The target is the flagellar assembly factor FliW from Paenibacillus.

Target sequence: MISRQFSFKGSILGFEDFDAFDLKEIEGTSFYQLEALDNSEIKFVVINPFDWKNDYSFILDNSCKEGLKLNDPNDALVMNIVTIKDPFTSSTVNYAAPLVMNVDNGLAMQFVIQDNKTYSSKTPLFDAVKEGGE

Starting nanobody, numbered sequentially along the chain: QVQLVESGGGVVQAGGSLRLSCAASGSTDIILVMAWYRQAPGNVRRLVAAIGDDGIVLNYEDSVRGRFTISRDNAENTVSLQMNSLKPEDTAIYYCNVLLFDRNRGSLESSWGQGTQVTVSS

The predicted pose of the binder on its target:
């Protein structure tokens, strides 16, 4: 099980009191968990969006690149927060505000995509038009 | 801690049928997804089929669509895979998998069965 720590410096909207998070892969699945180091009750289910929506893309603005000290695009790890619902098939993903992490230095932030017309903060996790989706 | 018990594997002639079953026990967590994976010799483990907690099928591998049917019994916490029109390329170890959600802790976990061998002879 792979685990990485990232400093968000209060940038996760609604959770500004929390800085350091542990990102943990759930082995054998497409899901990850992001958990605050100083409060285990603060945690998020996240996904790698490129595995779920193959055309997902956005432009990372210069202030985000500078804040993350992101000089090599290969250092960028992108994750999106999932809201688990009942039933599970009604769960949603926030594609409008990805989490962007620099795997080289451990800096991270929640980035709000400037073009709001393309992605919703409550996109169905399961694509109704995609046959055989996960 | 959840325990998964698989059954139904075996040897069958091409064109035959088998039904795999997997029962989950010991969990207080919500079982969001029940799934079957398979691993052929020399290959990585790959998803075969998955079904959500509302009985809606989430996925079938393309090569098994129309031949395999996944189903789930929430009262018994059991997932089944009906495998019809079996082919030699279906030969693999089949693994049961569950995705668990602990509402009290807000955490996801997965658990795996030990695997059951399916062998399809020509």

All structures and binding changes here are computed from a model of each variant's interface, not measured.

Is predicted binding to the target preserved in the variant with Leu58→Met, Phe101→Glu and Leu108→Phe? No, it is reduced, so the starting nanobody remains the parent sequence. The mutations lengthen a CDR2 side chain and, in CDR3, replace one aromatic ring with an acid while adding another. Neither design has a reliable modelled placement on FliW, so contacts cannot explain the drop.

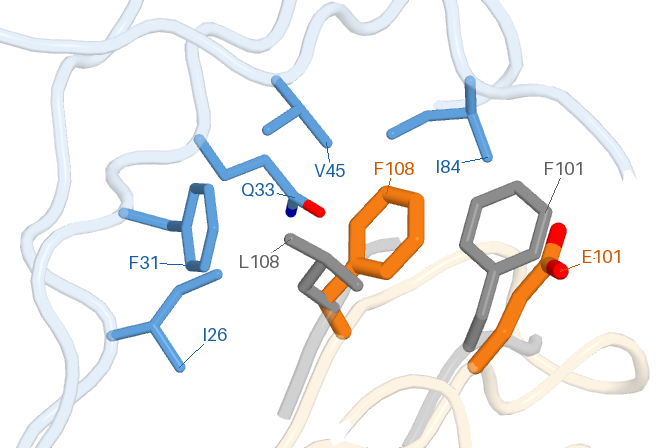
Leu108→Phe and Phe101→Glu are shown with target Ile26, Phe31, Val45 and Ile84, with old side chains gray, new ones orange and target residues blue. The close-ups each come from a single predicted structure, whose polar contacts are dashed; the text follows the consensus of the predictions, so the two can differ.

If the binder carried Leu99→Val, would its predicted binding get stronger? No, it would weaken instead. This CDR3 side chain stays hydrophobic but becomes shorter and branches nearer the backbone. The binding mode is uncertain before and after, leaving the cause open.

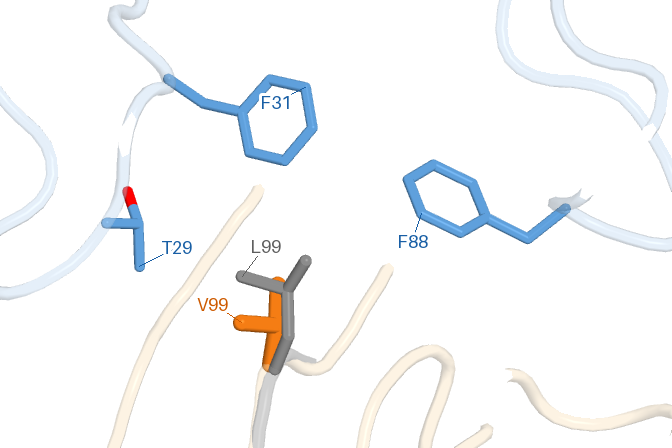
Leu99→Val is shown with target Thr29, Phe31 and Phe88.

Can you tell me whether Leu108→Arg affects how the binder binds the target? It seems to: predicted binding weakens. A compact hydrophobic side chain in CDR3 becomes long and positively charged, and the model still finds no convincing way to dock the nanobody.

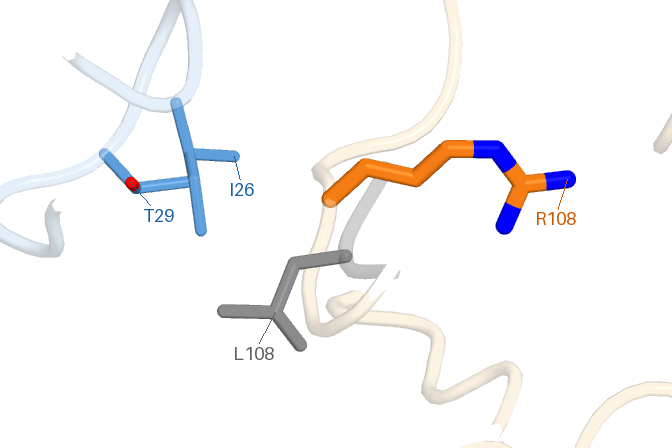
Leu108→Arg is shown with target Ile26 and Thr29, with the old binder laid onto the new pose.

Should I prioritize Asp53→Ser with Gly106→Ala and Ser110→Arg when choosing which binders to make? No, deprioritize the combination; predicted binding falls. CDR2 loses a negative charge, while CDR3 gives up a flexible glycine and gains a positive charge. Without a trustworthy complex, the loss cannot be traced to any of them.

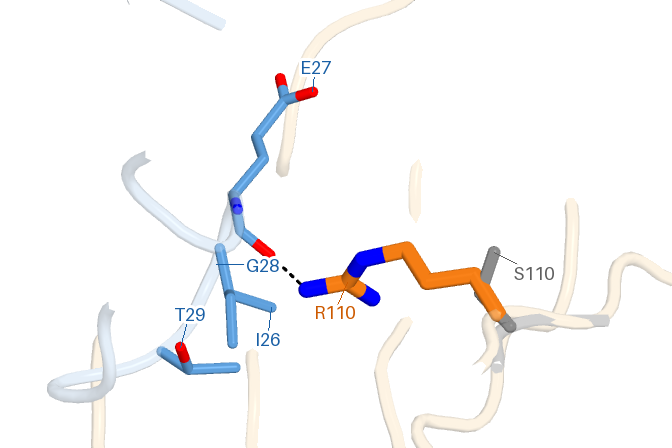
Ser110→Arg is shown with target Ile26, Glu27, Gly28 and Thr29, with the old binder laid onto the new pose.

Is the binder predicted to bind better with Leu58→Phe, Arg103→Lys and Arg105→Gln? No, worse. The variant adds a ring to CDR2, exchanges one basic CDR3 residue for another and neutralizes a second. Its position on the target remains unresolved, so there are no dependable contacts to compare.

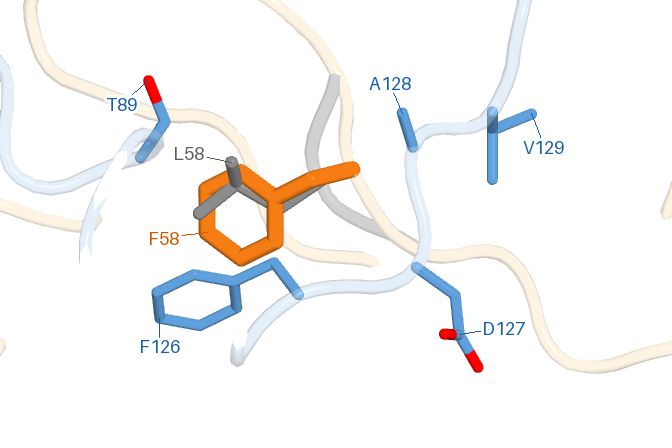
Leu58→Phe is shown with target Thr89, Phe126 and Val129, with the old binder laid onto the new pose.

Is predicted binding preserved in the variant with Asp53→Asn, Leu108→Phe and Ser110→Thr? No, it is reduced. Removing a CDR2 charge and enlarging two CDR3 side chains again leaves the docking uncertain. The parent sequence is still the starting nanobody.

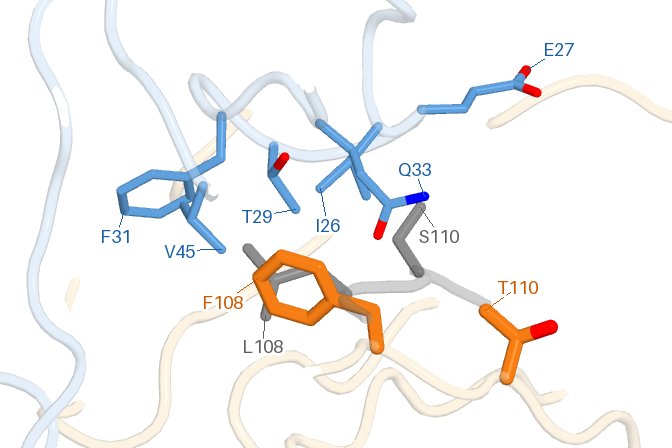
Leu108→Phe and Ser110→Thr are shown with target Ile26, Glu27, Phe31 and Val45.

If the binder carried Gly106→Asn, would its predicted binding get stronger? Yes, it would, and this variant becomes the parent sequence. The nanobody now settles into a well-defined modelled position, with Asn106 in CDR3 hydrogen bonding to the backbone of target Lys43, a strand residue. Glycine has no side chain to offer, whereas asparagine's amide suits exposed backbone groups. That bond, perhaps helped by a less floppy loop, plausibly anchors CDR3.

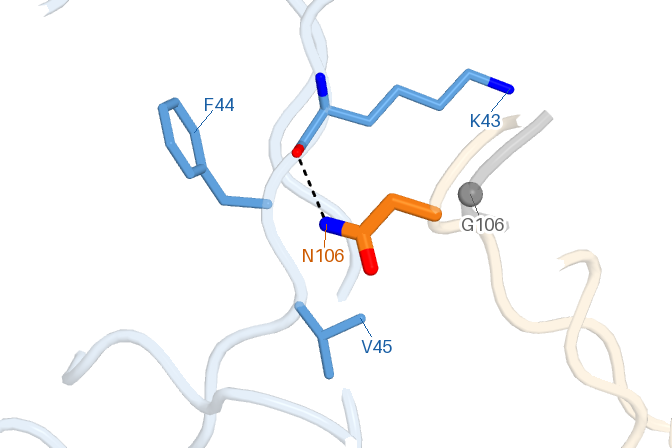
Gly106→Asn is shown with target Lys43, Phe44 and Val45.

Can you tell me whether Leu32→Tyr, Glu109→Tyr and Ser110→Ile together affect binding? They seem to: predicted binding weakens sharply. In the parent sequence, Leu32 in CDR1 rests against target Ile84 and Phe88, while in CDR3 Glu109 grazes target Ile26 and Ser110 hydrogen bonds to the backbone of target Glu27. The variant has no reliable placement. Tyrosine may crowd the hydrophobic patch, and isoleucine lacks serine's hydroxyl, but these effects cannot be separated.

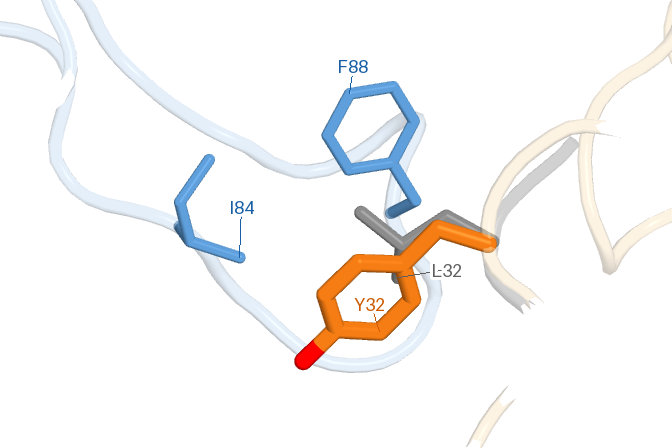
Leu32→Tyr is shown with target Ile84 and Phe88.

Should I prioritize Ile30→Arg with Val57→Ile and Ser110→Thr? There is no particular reason to; predicted binding is about the same, and the parent sequence stays. Ile30 in CDR1 has no lasting contact, but Arg30 lies against target Asp86, forms a salt bridge with it and hydrogen bonds to the backbone of target Lys85. Ile57 newly brushes target Lys130, and Thr110 keeps the bond to target Glu27. Binder Trp112, however, loses its packing on target Gly28, so gains and losses may cancel.

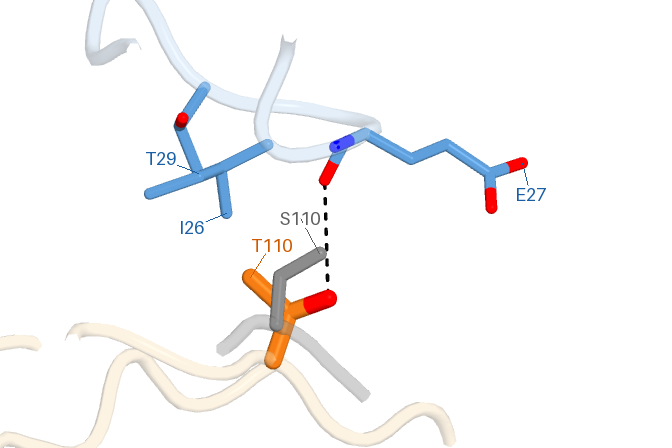
Ser110→Thr is shown with target Ile26, Glu27 and Thr29.

Is the binder predicted to bind better with Phe101→Met and Ser107→Tyr? No, worse. In the parent's CDR3, Phe101 lies against target Ile84 and Ser107 against target Lys43, but the variant cannot be placed with confidence. A flexible methionine may cover Ile84 less well than a ring, or tyrosine may be too large for the serine's place.

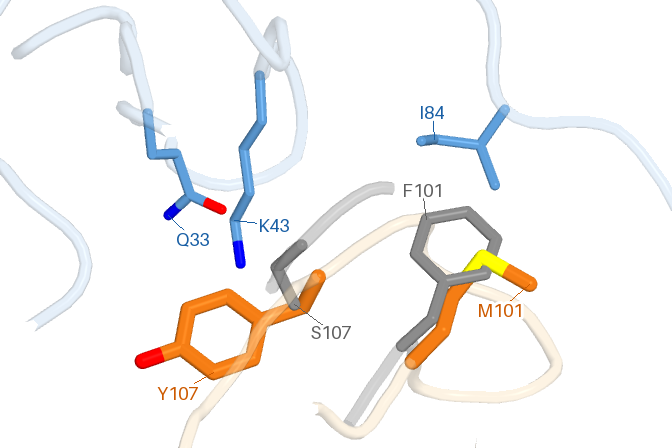
Ser107→Tyr and Phe101→Met are shown with target Gln33, Lys43 and Ile84.

Is predicted binding preserved in the Leu108→Tyr variant? No, it is greatly reduced. Leu108 nestles among target Ile26, Phe31 and Val45, and its backbone hydrogen bonds to target Gln33. With tyrosine, the modelled complex becomes unreliable. This lone mutation suggests that the hydrophobic site has little room for a larger side chain, consistent with the earlier loss from arginine.

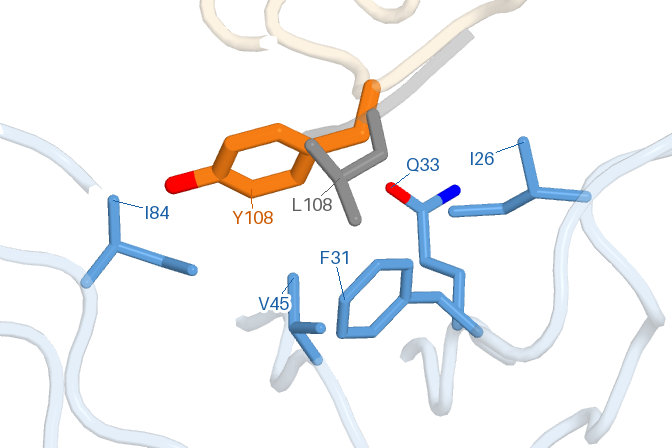
Leu108→Tyr is shown with target Ile26, Phe31, Gln33 and Val45.

If the binder carried Leu32→Pro and Arg103→Leu, would its predicted binding get stronger? No, it would weaken, and the docking becomes uncertain. Leu32 covers target Ile84 and Phe88, whereas Arg103 in CDR3 only skims target Ile84 and Asp86. Proline could shorten that hydrophobic reach and distort CDR1, though removing a positive charge near Asp86 could also matter.

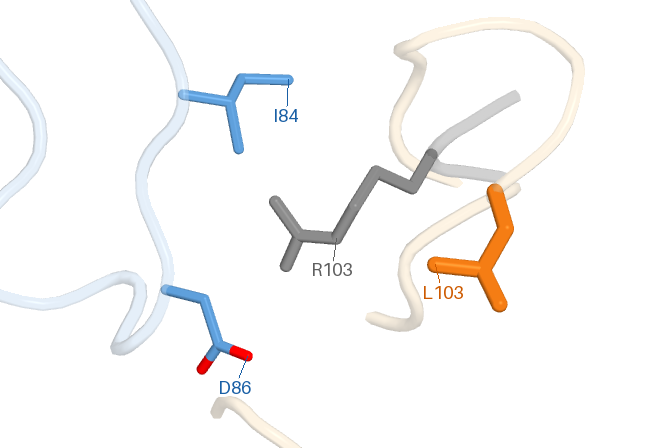
Arg103→Leu is shown with target Ile84 and Asp86.

Can you tell me whether Leu108→Phe on its own affects binding? It seems to: predicted binding weakens severely. Leucine's fit against target Ile26, Phe31 and Val45 and its backbone bond to Gln33 give way to an unresolved complex. Phenylalanine is hydrophobic and lacks tyrosine's hydroxyl, so polarity alone cannot account for the losses here. Size and shape are the likelier limits, since arginine, tyrosine and phenylalanine all exceed leucine in length.

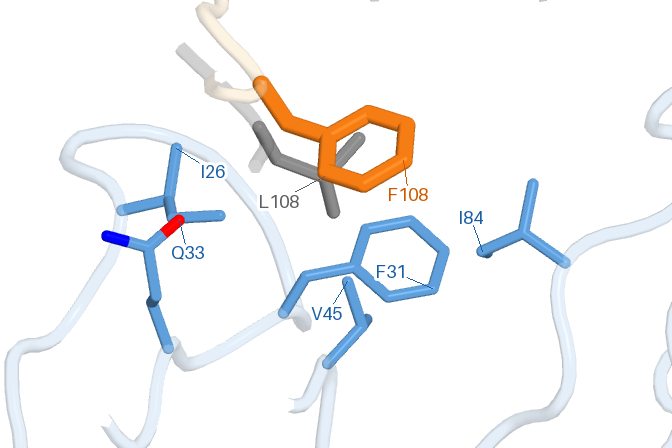
Leu108→Phe is shown with target Ile26, Phe31, Gln33 and Val45.

Should I prioritize Val57→Tyr with Arg105→Gln and Ser107→Thr? No, deprioritize them; predicted binding falls. Tyr57 in CDR2 reaches target Phe126, where valine makes no lasting contact, and binder Asp53 gains packing on target Pro87. Gln105 and Thr107 meet target Lys43 much as their predecessors do. But binder Leu58 leaves Phe126, Trp112 leaves target Gly28, and Leu108 loses its backbone bond to target Gln33. The new contacts seem to come at the expense of more useful ones.

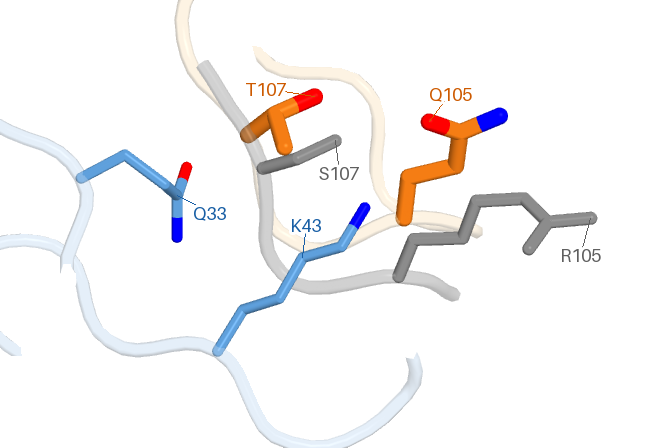
Ser107→Thr and Arg105→Gln are shown with target Gln33 and Lys43.

Is the binder predicted to bind better with Ile30→Arg and Arg105→Phe? Yes, better, and both enter the parent sequence. Unlike isoleucine, Arg30 engages the target, again packing and forming a salt bridge with Asp86 and hydrogen bonding to the Lys85 backbone. Its long, positive side chain suits this loop's carboxylate and backbone. Phe105 lies against target Glu41, replacing arginine's glancing contact with the like-charged target Lys43. Either mutation could contribute.

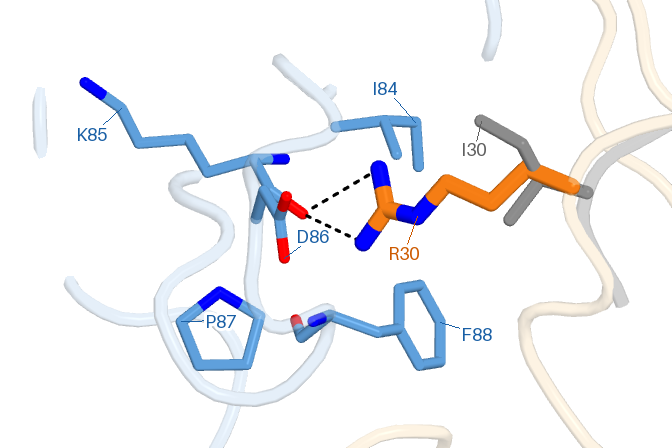
Ile30→Arg is shown with target Lys85, Asp86 and their neighbors Ile84, Pro87 and Phe88.

Is predicted binding preserved in the Gly52→Ala variant? It is preserved and improved, so Ala52 is carried forward. Glycine makes no steady contact, and the added methyl group in CDR2 only grazes target Thr89, while binder Leu58 loses its packing on target Phe88. These contacts do not explain the gain; alanine may instead steady the CDR2 backbone.

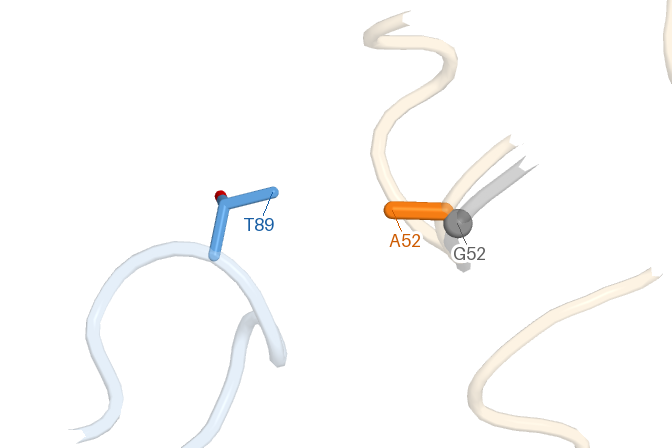
Gly52→Ala is shown with target Thr89.

If the binder carried Phe105→Arg, would its predicted binding get stronger? No, it would stay about the same, and the parent sequence keeps Phe105. The reversal trades packing on target Glu41 for a faint touch on target Lys43. Position 105 therefore seems tolerant, which suggests that Arg30 supplies much of the earlier paired gain, although Ala52 has since joined the background.

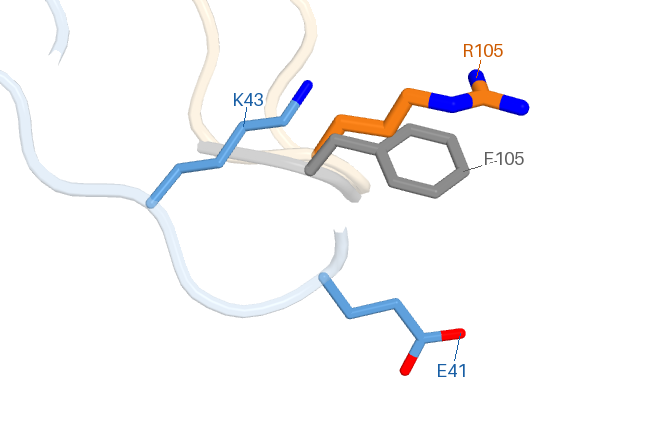
Phe105→Arg is shown with target Glu41 and Lys43.

Can you tell me whether Asp29→Leu, Phe101→Tyr and Ser110→Thr together affect binding? They seem to: predicted binding improves, and all three are kept. Binder position 29 in CDR1 makes no lasting contact with either side chain. Tyr101 preserves the ring's packing on target Ile84. Thr110 gives up serine's hydrogen bond to the target Glu27 backbone for light contacts with target Ile26, Glu27 and Thr29. The contacts offer no clear reason for the gain, and no single mutation can be credited.

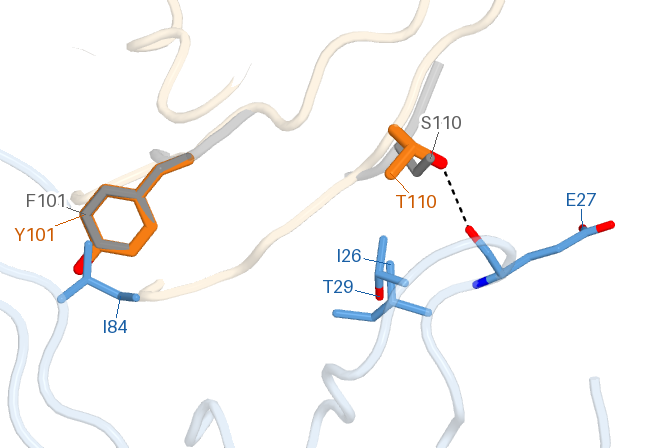
Ser110→Thr and Phe101→Tyr are shown with target Ile26, Glu27, Thr29 and Ile84.

This last variant is the best overall, with a confidently modelled interface and far better predicted binding than the start. It carries Asp29→Leu, Ile30→Arg, Gly52→Ala, Phe101→Tyr, Arg105→Phe, Gly106→Asn and Ser110→Thr.

Final sequence: QVQLVESGGGVVQAGGSLRLSCAASGSTLRILVMAWYRQAPGNVRRLVAAIADDGIVLNYEDSVRGRFTISRDNAENTVSLQMNSLKPEDTAIYYCNVLLYDRNFNSLETSWGQGTQVTVSS

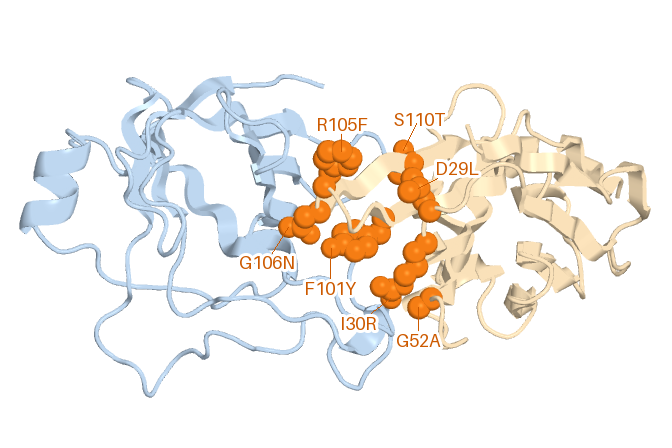
The whole final complex is shown with the target pale blue, the binder pale orange and side chains that differ from the start as orange spheres.

The predictions favor a CDR3 anchored by asparagine at 106, bonded to the target Lys43 backbone, and leucine at 108, fitted among target Ile26, Phe31 and Val45. The backbones of both binder residues hydrogen bond to target Gln33. Binder Leu99 adds packing on target Phe31, and framework Tyr37 bonds to the target Gly28 backbone.

Around target Ile84 and Phe88, the favored binder offers hydrophobic Leu32 and Val33 and an aromatic ring at 101, with arginine at 30 to meet target Asp86. In CDR2, a small alanine is preferred to glycine at 52. Asp53 bonds to the target Phe88 backbone despite lying near the like-charged Asp86, Asp54 and Ile56 contact target Thr89, and Leu58 rests on target Phe126. Position 105 accepts either phenylalanine or arginine.

Above all, the predictions argue against aromatic or long charged side chains at binder position 108. They also disfavor valine at 99 and, less conclusively because other mutations come with them, replacements for Leu32 or Ser107. An added contact is worth little if it disturbs those already holding the complex together.